Student: The target is an Immunity protein 35 domain-containing protein from Streptomyces, possibly just one domain of it: MIEESRARELAAEFAKGKSSEMELAIAPEPPVRRGNVAYFACQSTEFLRTGNWRDMAIGNGPVAVDLVTGECHMLGAVEAAEMEL

The starting binder is a nanobody: EVQLVESGGGLVKPGGSLRLSCAASGFTFSDYIMAWFRQAPGKEREFVSAIDDGGDTLYADSVKGRFTISRDNAKNSLYLQMNSLRAEDTAVYYCAAFRLRRTFFLYDYWGQGTLVTVSS

Here is the predicted structure of the unmutated complex.
Amino acid sequence: MIEESRARELAAEFAKGKSSEMELAIAPEPPVRRGNVAYFACQSTEFLRTGNWRDMAIGNGPVAVDLVTGECHMLGAVEAAEMEL
Amino acid sequence: EVQLVESGGGLVKPGGSLRLSCAASGFTFSDYIMAWFRQAPGKEREFVSAIDDGGDTLYADSVKGRFTISRDNAKNSLYLQMNSLRAEDTAVYYCAAFRLRRTFFLYDYWGQGTLVTVSS
């Protein structure tokens, strides 16, 4: 399985590839692990720097990394809430 | 049970005004950042405005200067005063609530929407 540090790199690359008004990045906190999937918090670089809600990117969610395949996708709000992420 | 119920939508001519309301229940309203989003037919939902419990506000560039968000924590209510309306403001307007948990949290609750039509 992919190590956490490599999974974080994959999530970061995925987040950079998302088209957005704001640059997105992976938060420094440890991911939530659920089976073979790691969930990384994702938000604008500005919000991660300031902590000010006014700097938040809108409509983004956690980045899921499959630890077996390395595939990434971004969760929607409903899915993240249902998973208590 | 959490509920967000929007009202105040309708048909208005360009240059007109409307005031939207959102009544909230089932959660501690003052803990949440409240927001308005809108969705025009065939388009993705887009951010309009947000306001925190202290009254600090944020507006999308497209509505800045024309729309005013406000809240009344005693009445668990959120408002959007929309002035100088344009055809491109035609959309279903949604009330939403969210709060941060550590560095990230998505929108917790959404209303069902109220339709605003701006047409000659």

How does it sit on the target?

Tutor: It has no reliably predicted position. All structures and binding effects here are inferred by computation, not observed. Residues are numbered sequentially along each chain, without an antibody scheme.

Student: With no starting contacts to go on, which should bind more strongly, the original nanobody or its Ile33Phe/Tyr107Met mutant?

Tutor: Neither; they are predicted to be about equivalent, so the original remains the current lead. In the binder's loops, Phe33 of CDR1 rests against target Trp53, while Met107 of CDR3 finds no lasting contact.

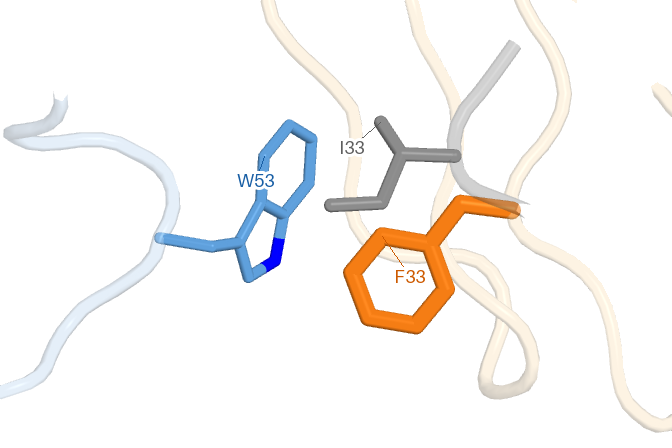
Ile33Phe beside target Trp53, with the old side chain gray, the new one orange and the target blue. Throughout, dashed lines are the polar contacts of just the one model drawn; the text counts only contacts that most of the models share.

Student: Up, down or flat: how does Ala50Met/Thr103Tyr, in CDR2 and CDR3 of that unplaced binder, affect binding?

Tutor: Up, by prediction, making this the current lead. Met50 meets target Trp53. Tyr103 lies against target Ala27, Glu29, Ala41, Phe47 and Leu48, with a hydrogen bond to Glu29 and backbone hydrogen bonds to Gln43 and Asn60. Both larger side chains may help anchor a pose.

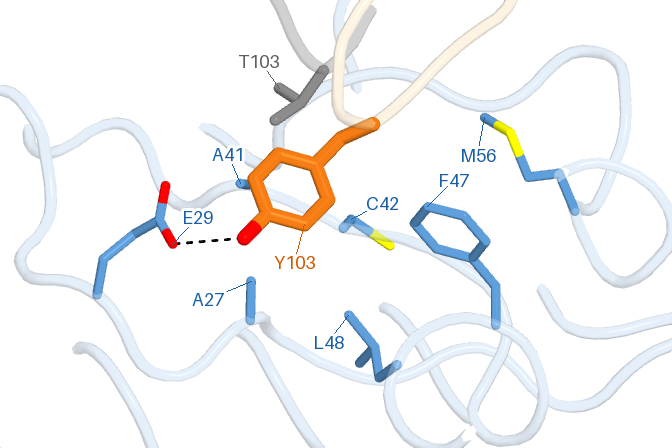
Thr103Tyr among target Ala27, Glu29, Ala41, Phe47 and Leu48, with the old binder overlaid on the new pose.

Student: Binder Asp56, in CDR2, grazes target Trp53 and Arg54. What's the likely effect of Asp56Tyr/Tyr103Asn, which also replaces that new tyrosine?

Tutor: Likely a large loss in predicted binding, with no dependable pose. Removing the ring at 103 could explain it, though this pair doesn't separate the edits.

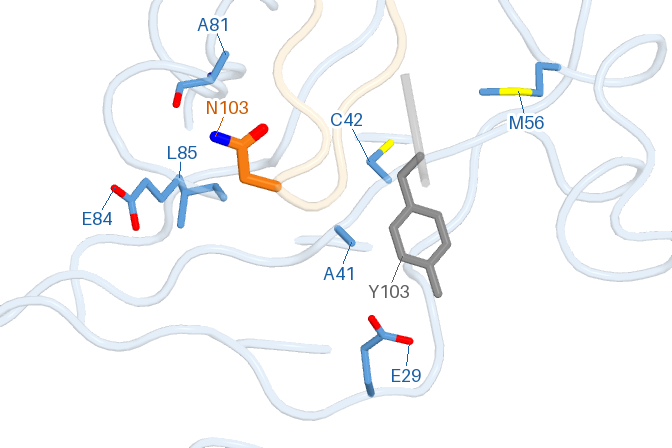
Tyr103Asn overlaid on the earlier pose, near target Glu29, Ala41 and Met56.

Student: In CDR3, Phe105 touches target Trp53, Met56 and Ile58. Would binding be better or worse after Tyr103Lys/Phe105Tyr?

Tutor: Far worse, the prediction says, and the placement becomes uncertain. Lysine may substitute poorly for a flat ring, and the added hydroxyl at 105 may not suit nonpolar neighbours.

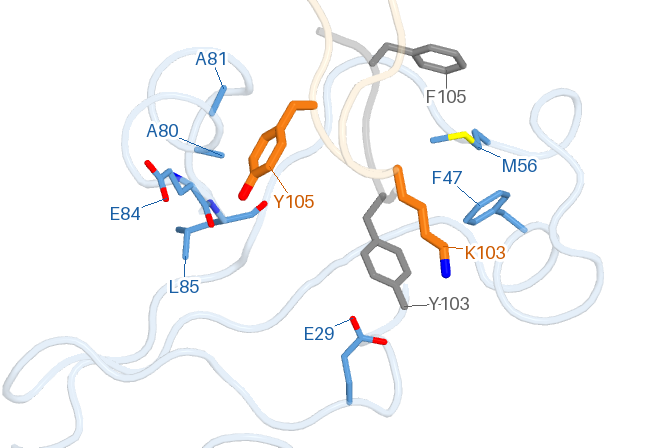
Tyr103Lys/Phe105Tyr overlaid on the earlier pose, near target Glu29, Phe47, Met56 and Leu85.

Student: Between those positions, Phe104 leans on target Ala77 and Ala80. Does Phe104Gly damage binding?

Tutor: It does; predicted binding suffers and no clear pose remains. In this version of the binder, the ring's contact with the alanines may steady the loop.

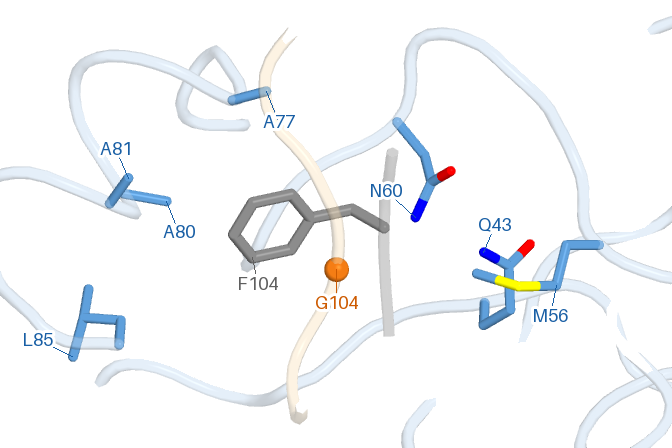
Phe104Gly overlaid on the earlier pose, near target Met56, Ala77 and Ala80.

Student: Suppose the current lead acquires only Tyr103Asn, at the patch around target Glu29 and Phe47. Which way would binding move?

Tutor: Sharply downward, as modelled, leaving no settled pose. This isolates the tyrosine: the present arrangement seems to need its broad surface, which asparagine cannot supply.

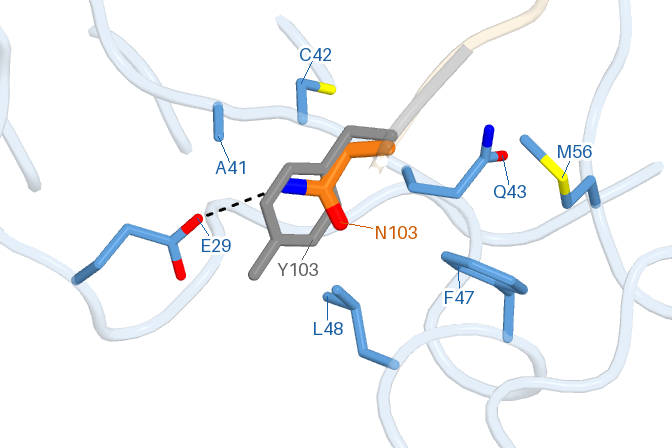
Tyr103Asn beside target Glu29, Ala41, Gln43, Phe47 and Leu48.

Student: Asp56Thr/Leu100Gln/Tyr103Ile/Phe104Tyr revisits familiar positions and adds CDR3's Leu100, which contacts target Met56. How does it rank against the current lead?

Tutor: The current lead is predicted to bind far more strongly. The mutant can't be placed reliably. Losing Tyr103 may be enough, so we learn little about the other edits.

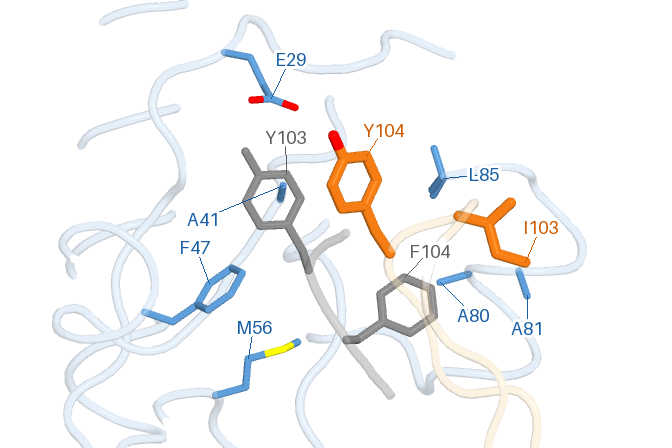
Tyr103Ile/Phe104Tyr overlaid on the earlier pose, near target Glu29, Phe47, Met56 and Ala80.

Student: In CDR2, Asp52 lies against target Trp53, and Thr57 makes a backbone hydrogen bond to target Arg54. Is Asp52Ile/Thr57Ser/Phe104Gly up, down or flat?

Tutor: Up in computed binding, and it becomes the current lead. Ile52 and Ser57 keep those contacts, while Gly104 brushes target Gln43 and Met56. Framework residues Phe37 and Arg45 reach target Gly59 and Val78, respectively. Binder Tyr103 trades target Ala41 for Pro28, and both it and binder Arg102 lose their bonds to target Glu29. Since Phe104Gly hurt alone, its companions probably compensate, perhaps because isoleucine suits a tryptophan ring better than aspartate does.

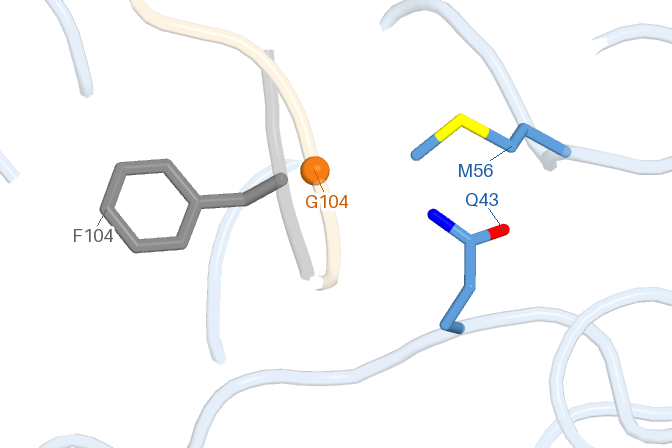
Phe104Gly near target Gln43 and Met56, with the old binder overlaid on the new pose.

Student: Binder Met50 and Leu58 touch target Trp53, Arg102 skims target Phe47, and Tyr103 still covers target Ala27, Pro28, Glu29 and Leu48. What's the likely effect of Met50Ala/Leu58Lys/Arg102Glu/Tyr103Asn?

Tutor: A predicted gain, giving a new current lead with a shifted pose. Ala50 and Lys58 touch target Trp53, and Lys58 also contacts target Arg54, hydrogen-bonding to its backbone. Glu102 and Asn103 hardly reach the target. Binder Ile33 gains target Trp53 and Met56, Phe37 gains target Ile58, and Phe105 leaves target Met56 and Ile58. The rearrangement may be why Tyr103 is now dispensable.

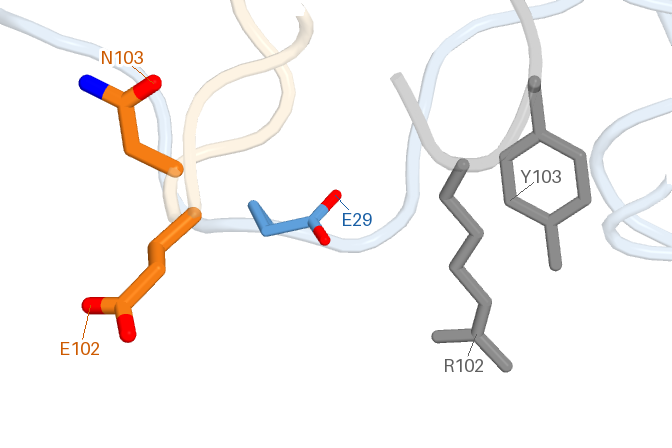
Arg102Glu/Tyr103Asn near target Glu29, with the old binder overlaid on the new pose.

Student: Now CDR3's Phe98 covers target Ile58 and Gly59, Arg101 hydrogen-bonds to the backbone of target Leu85, and Asp108 meets target Ala77. Ser57 still bonds to target Arg54. Better or worse after Ser57Asp/Phe98Gly/Arg101Ser/Asp108Leu?

Tutor: Worse, as predicted. Asp57 keeps the backbone bond, but Gly98 and Ser101 disengage. Leu108 reaches target Ile58 and Gly59 and bonds backbone to backbone with Ala77, apparently without making up for the missing ring and arginine.

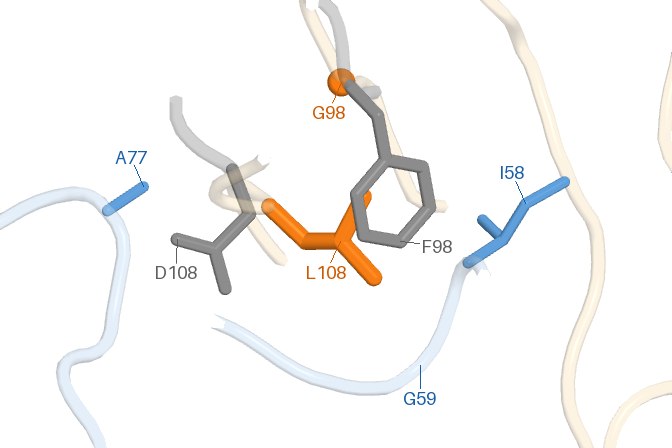
Phe98Gly/Asp108Leu near target Ile58, Gly59 and Ala77, with the old binder overlaid on the new pose.

Student: Does Arg101Glu alone, at that link to target Leu85, damage binding?

Tutor: It does; modelled binding weakens. Glu101 has no stable contact, although binder Tyr107 picks up target Leu85. That leucine ends the target chain shown, and its backbone oxygens probably suit a positive hydrogen-bond donor better than an acid.

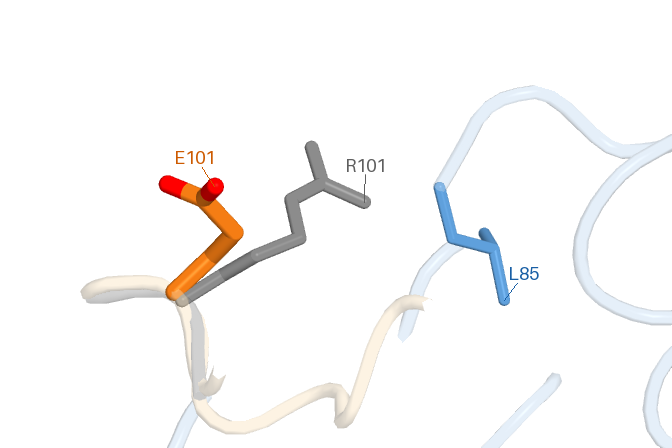
Arg101Glu beside target Leu85.

Student: Binder Phe105 now nestles among target Val32, Tyr39, Phe40, Ala41, Pro62 and Leu85. Where would binding move with Ser57Thr/Lys58Leu/Phe105His/Asp108Asn, which also edits partners of target Arg54 and Ala77?

Tutor: Steeply downward, by prediction. Thr57 keeps its bond, Leu58 loses target Arg54, and Asn108 moves to target Ala81. His105 hydrogen-bonds to the backbone of target Tyr39 but loses Val32 and Phe40. A polar ring may fill this hydrophobic pocket poorly.

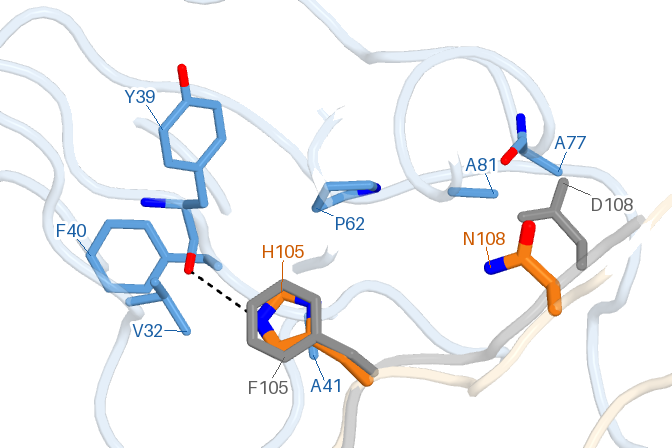
Phe105His/Asp108Asn with target Val32, Tyr39, Phe40, Pro62, Ala77 and Ala81.

Student: Ile52Gln/Arg101Leu/Glu102Arg/Phe105Tyr alters the contacts with target Trp53, Leu85, Glu29 and that pocket, respectively. Which binds more strongly, mutant or current lead?

Tutor: The current lead, by a wide predicted margin. The mutant has no trustworthy pose. Leucine cannot make Arg101's side-chain hydrogen bond, and tyrosine may crowd the pocket, but neither cause is isolated.

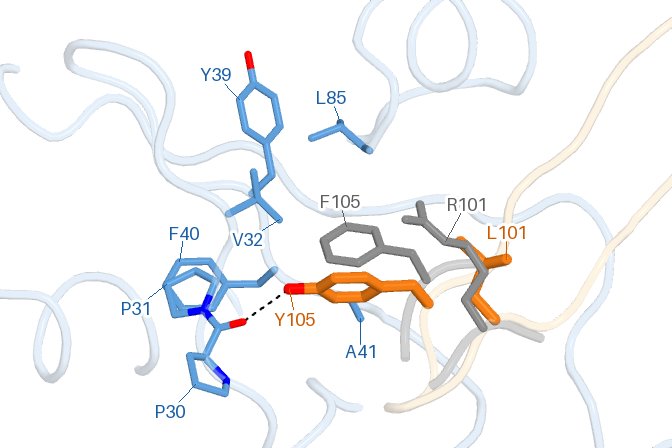
Arg101Leu/Phe105Tyr with target Val32, Tyr39, Phe40, Ala41 and Leu85.

Student: Binder Ile52 touches target Trp53, Leu100 touches target Phe47 and Met56, and Gly104 grazes target Glu29 and Ala41. Up, down or flat for Ile52Met/Leu100Phe/Gly104Trp?

Tutor: Far down in expected binding, and the placement is unresolved. The added bulk may not fit, or the loop may need glycine's flexibility.

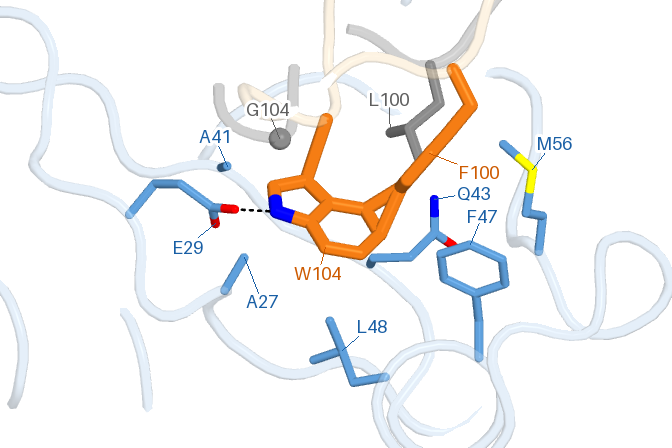
Leu100Phe/Gly104Trp with target Glu29, Ala41, Phe47 and Met56.

Student: Binder Asp56 now hydrogen-bonds to target Trp53 and forms a salt bridge with target Arg54. Lys58 engages both too, while Asn103 skims target Glu29 and Ala41. What's the likely effect of Asp56Gly/Lys58Asn/Asn103Asp?

Tutor: A predicted loss. Gly56 scarcely reaches its partners, Asn58 keeps contact without the hydrogen bond, and Asp103 stays peripheral. The missing polar bonds are a plausible cause.

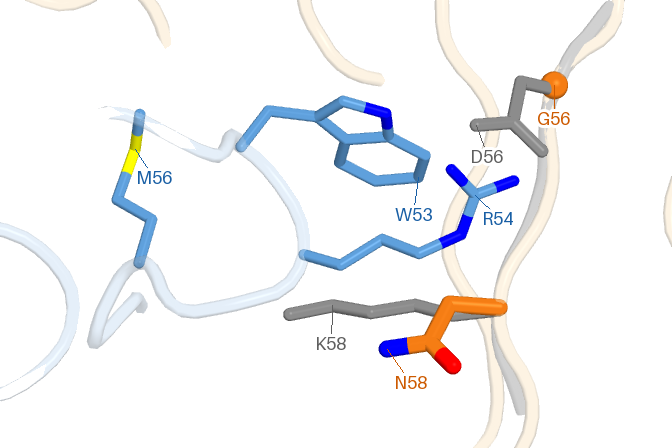
Asp56Gly/Lys58Asn beside target Trp53, Arg54 and Met56.

Student: Gly54 in CDR2 has no regular partner, unlike binder Lys58 and Asp108. Better or worse after Gly54Asp/Lys58Leu/Asp108Asn?

Tutor: Neither; predicted binding is similar, and the current lead stays. Asp54 remains free, Leu58 lies against target Trp53 and Arg54, and Asn108 keeps target Ala77. Lys58's hydrogen bond thus looks optional. That casts more suspicion on Phe105His and Asp56Gly in the earlier mutants.

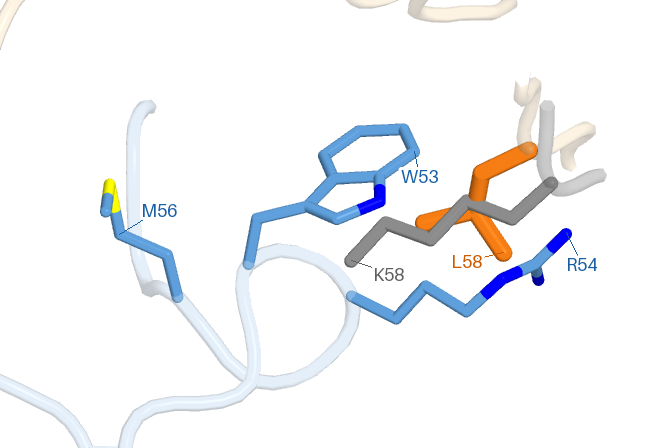
Lys58Leu beside target Trp53, Arg54 and Met56.

Student: Ile52Tyr/Phe98Tyr/Arg101Glu/Asp108Leu changes partners of target Trp53, Ile58, Gly59, Leu85 and Ala77. Does it damage binding?

Tutor: It does; computed binding falls, and the pose moves. Tyr52 adds target Arg54, Ile58 and a hydrogen bond to Met56's backbone. However, Glu101 disengages, Tyr98 loses target Gly59, and framework Phe37 and Phe47 come off target Ile58. Those losses seem to outweigh the local gains.

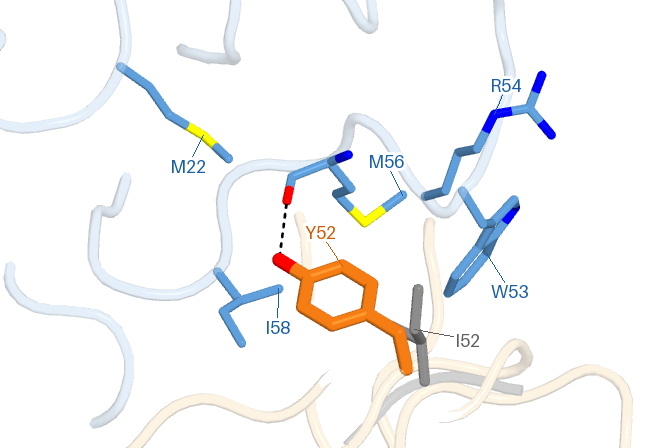
Ile52Tyr near target Trp53, Arg54, Met56 and Ile58, with the old binder overlaid on the new pose.

Student: Binder Ile33 and Ile52 both rest on target Trp53, and Asn103 is at the interface's edge. If the current lead acquires Ile33Asp/Ile52Glu/Asn103His, where does binding go?

Tutor: Far downward, as modelled. Both acids touch target Trp53, Asp33 with a hydrogen bond, and His103 meets target Glu29. But the pose shifts, binder Asp56 loses its hydrogen bond, and binder Asp61 approaches the like-charged target Glu21. Burying acids against the tryptophan is probably costly.

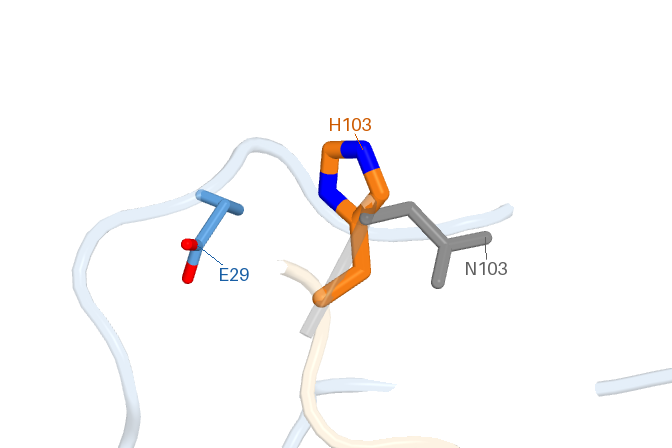
Asn103His beside target Glu29.

Student: Tyr107 in CDR3 has no consistent target contact. How does Tyr107Arg rank against the current lead?

Tutor: The mutant is predicted to be stronger and is carried forward. Arg107 only brushes target Leu85, so the contacts don't really explain the gain. Attraction to the target's acidic chain end is one possibility.

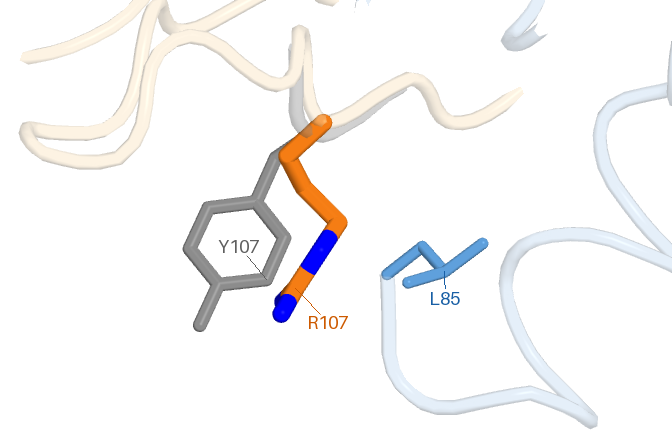
Tyr107Arg beside target Leu85.

Student: Which design is best overall?

Tutor: That one, with predicted binding far better than the start's. It carries Asp52Ile/Thr57Ser/Leu58Lys/Arg102Glu/Thr103Asn/Phe104Gly/Tyr107Arg and has a confidently modelled interface: EVQLVESGGGLVKPGGSLRLSCAASGFTFSDYIMAWFRQAPGKEREFVSAIIDGGDSKYADSVKGRFTISRDNAKNSLYLQMNSLRAEDTAVYYCAAFRLRENGFLRDYWGQGTLVTVSS

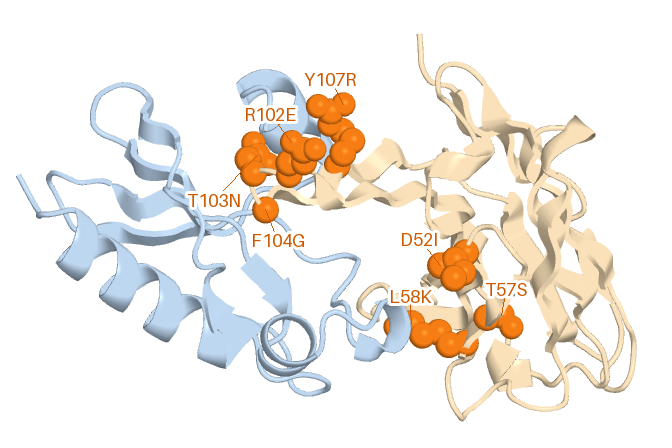
The final complex, with the target pale blue, the binder pale orange and side chains that differ from the start as orange spheres.

Student: So what does this target want from a binder?

Tutor: The predictions favor nonpolar cover for target Trp53, Met56, Ile58 and Gly59. Binder Ile33, Ala50 and Ile52 surround the tryptophan, Leu100 meets the methionine, and binder Phe37, Phe47, Phe98 and Leu106 gather around the isoleucine. Binder Phe105 fills the hydrophobic pocket by target Tyr39.

They also favor polar links around that core: binder Asp56 and the backbone at 57 engaging target Arg54, and Arg101 bonding to target Leu85. Arginine is preferred to tyrosine at binder position 107, while 58 appears to accept lysine or leucine.

They disfavor glutamate at binder position 101 and, judging from combined edits, acids at 33 and 52, polar rings at 105, removing the ring at 98, and extra bulk at 100 and 104 together. These preferences depend on the pose, since Tyr103 is crucial in one modelled arrangement and dispensable in another.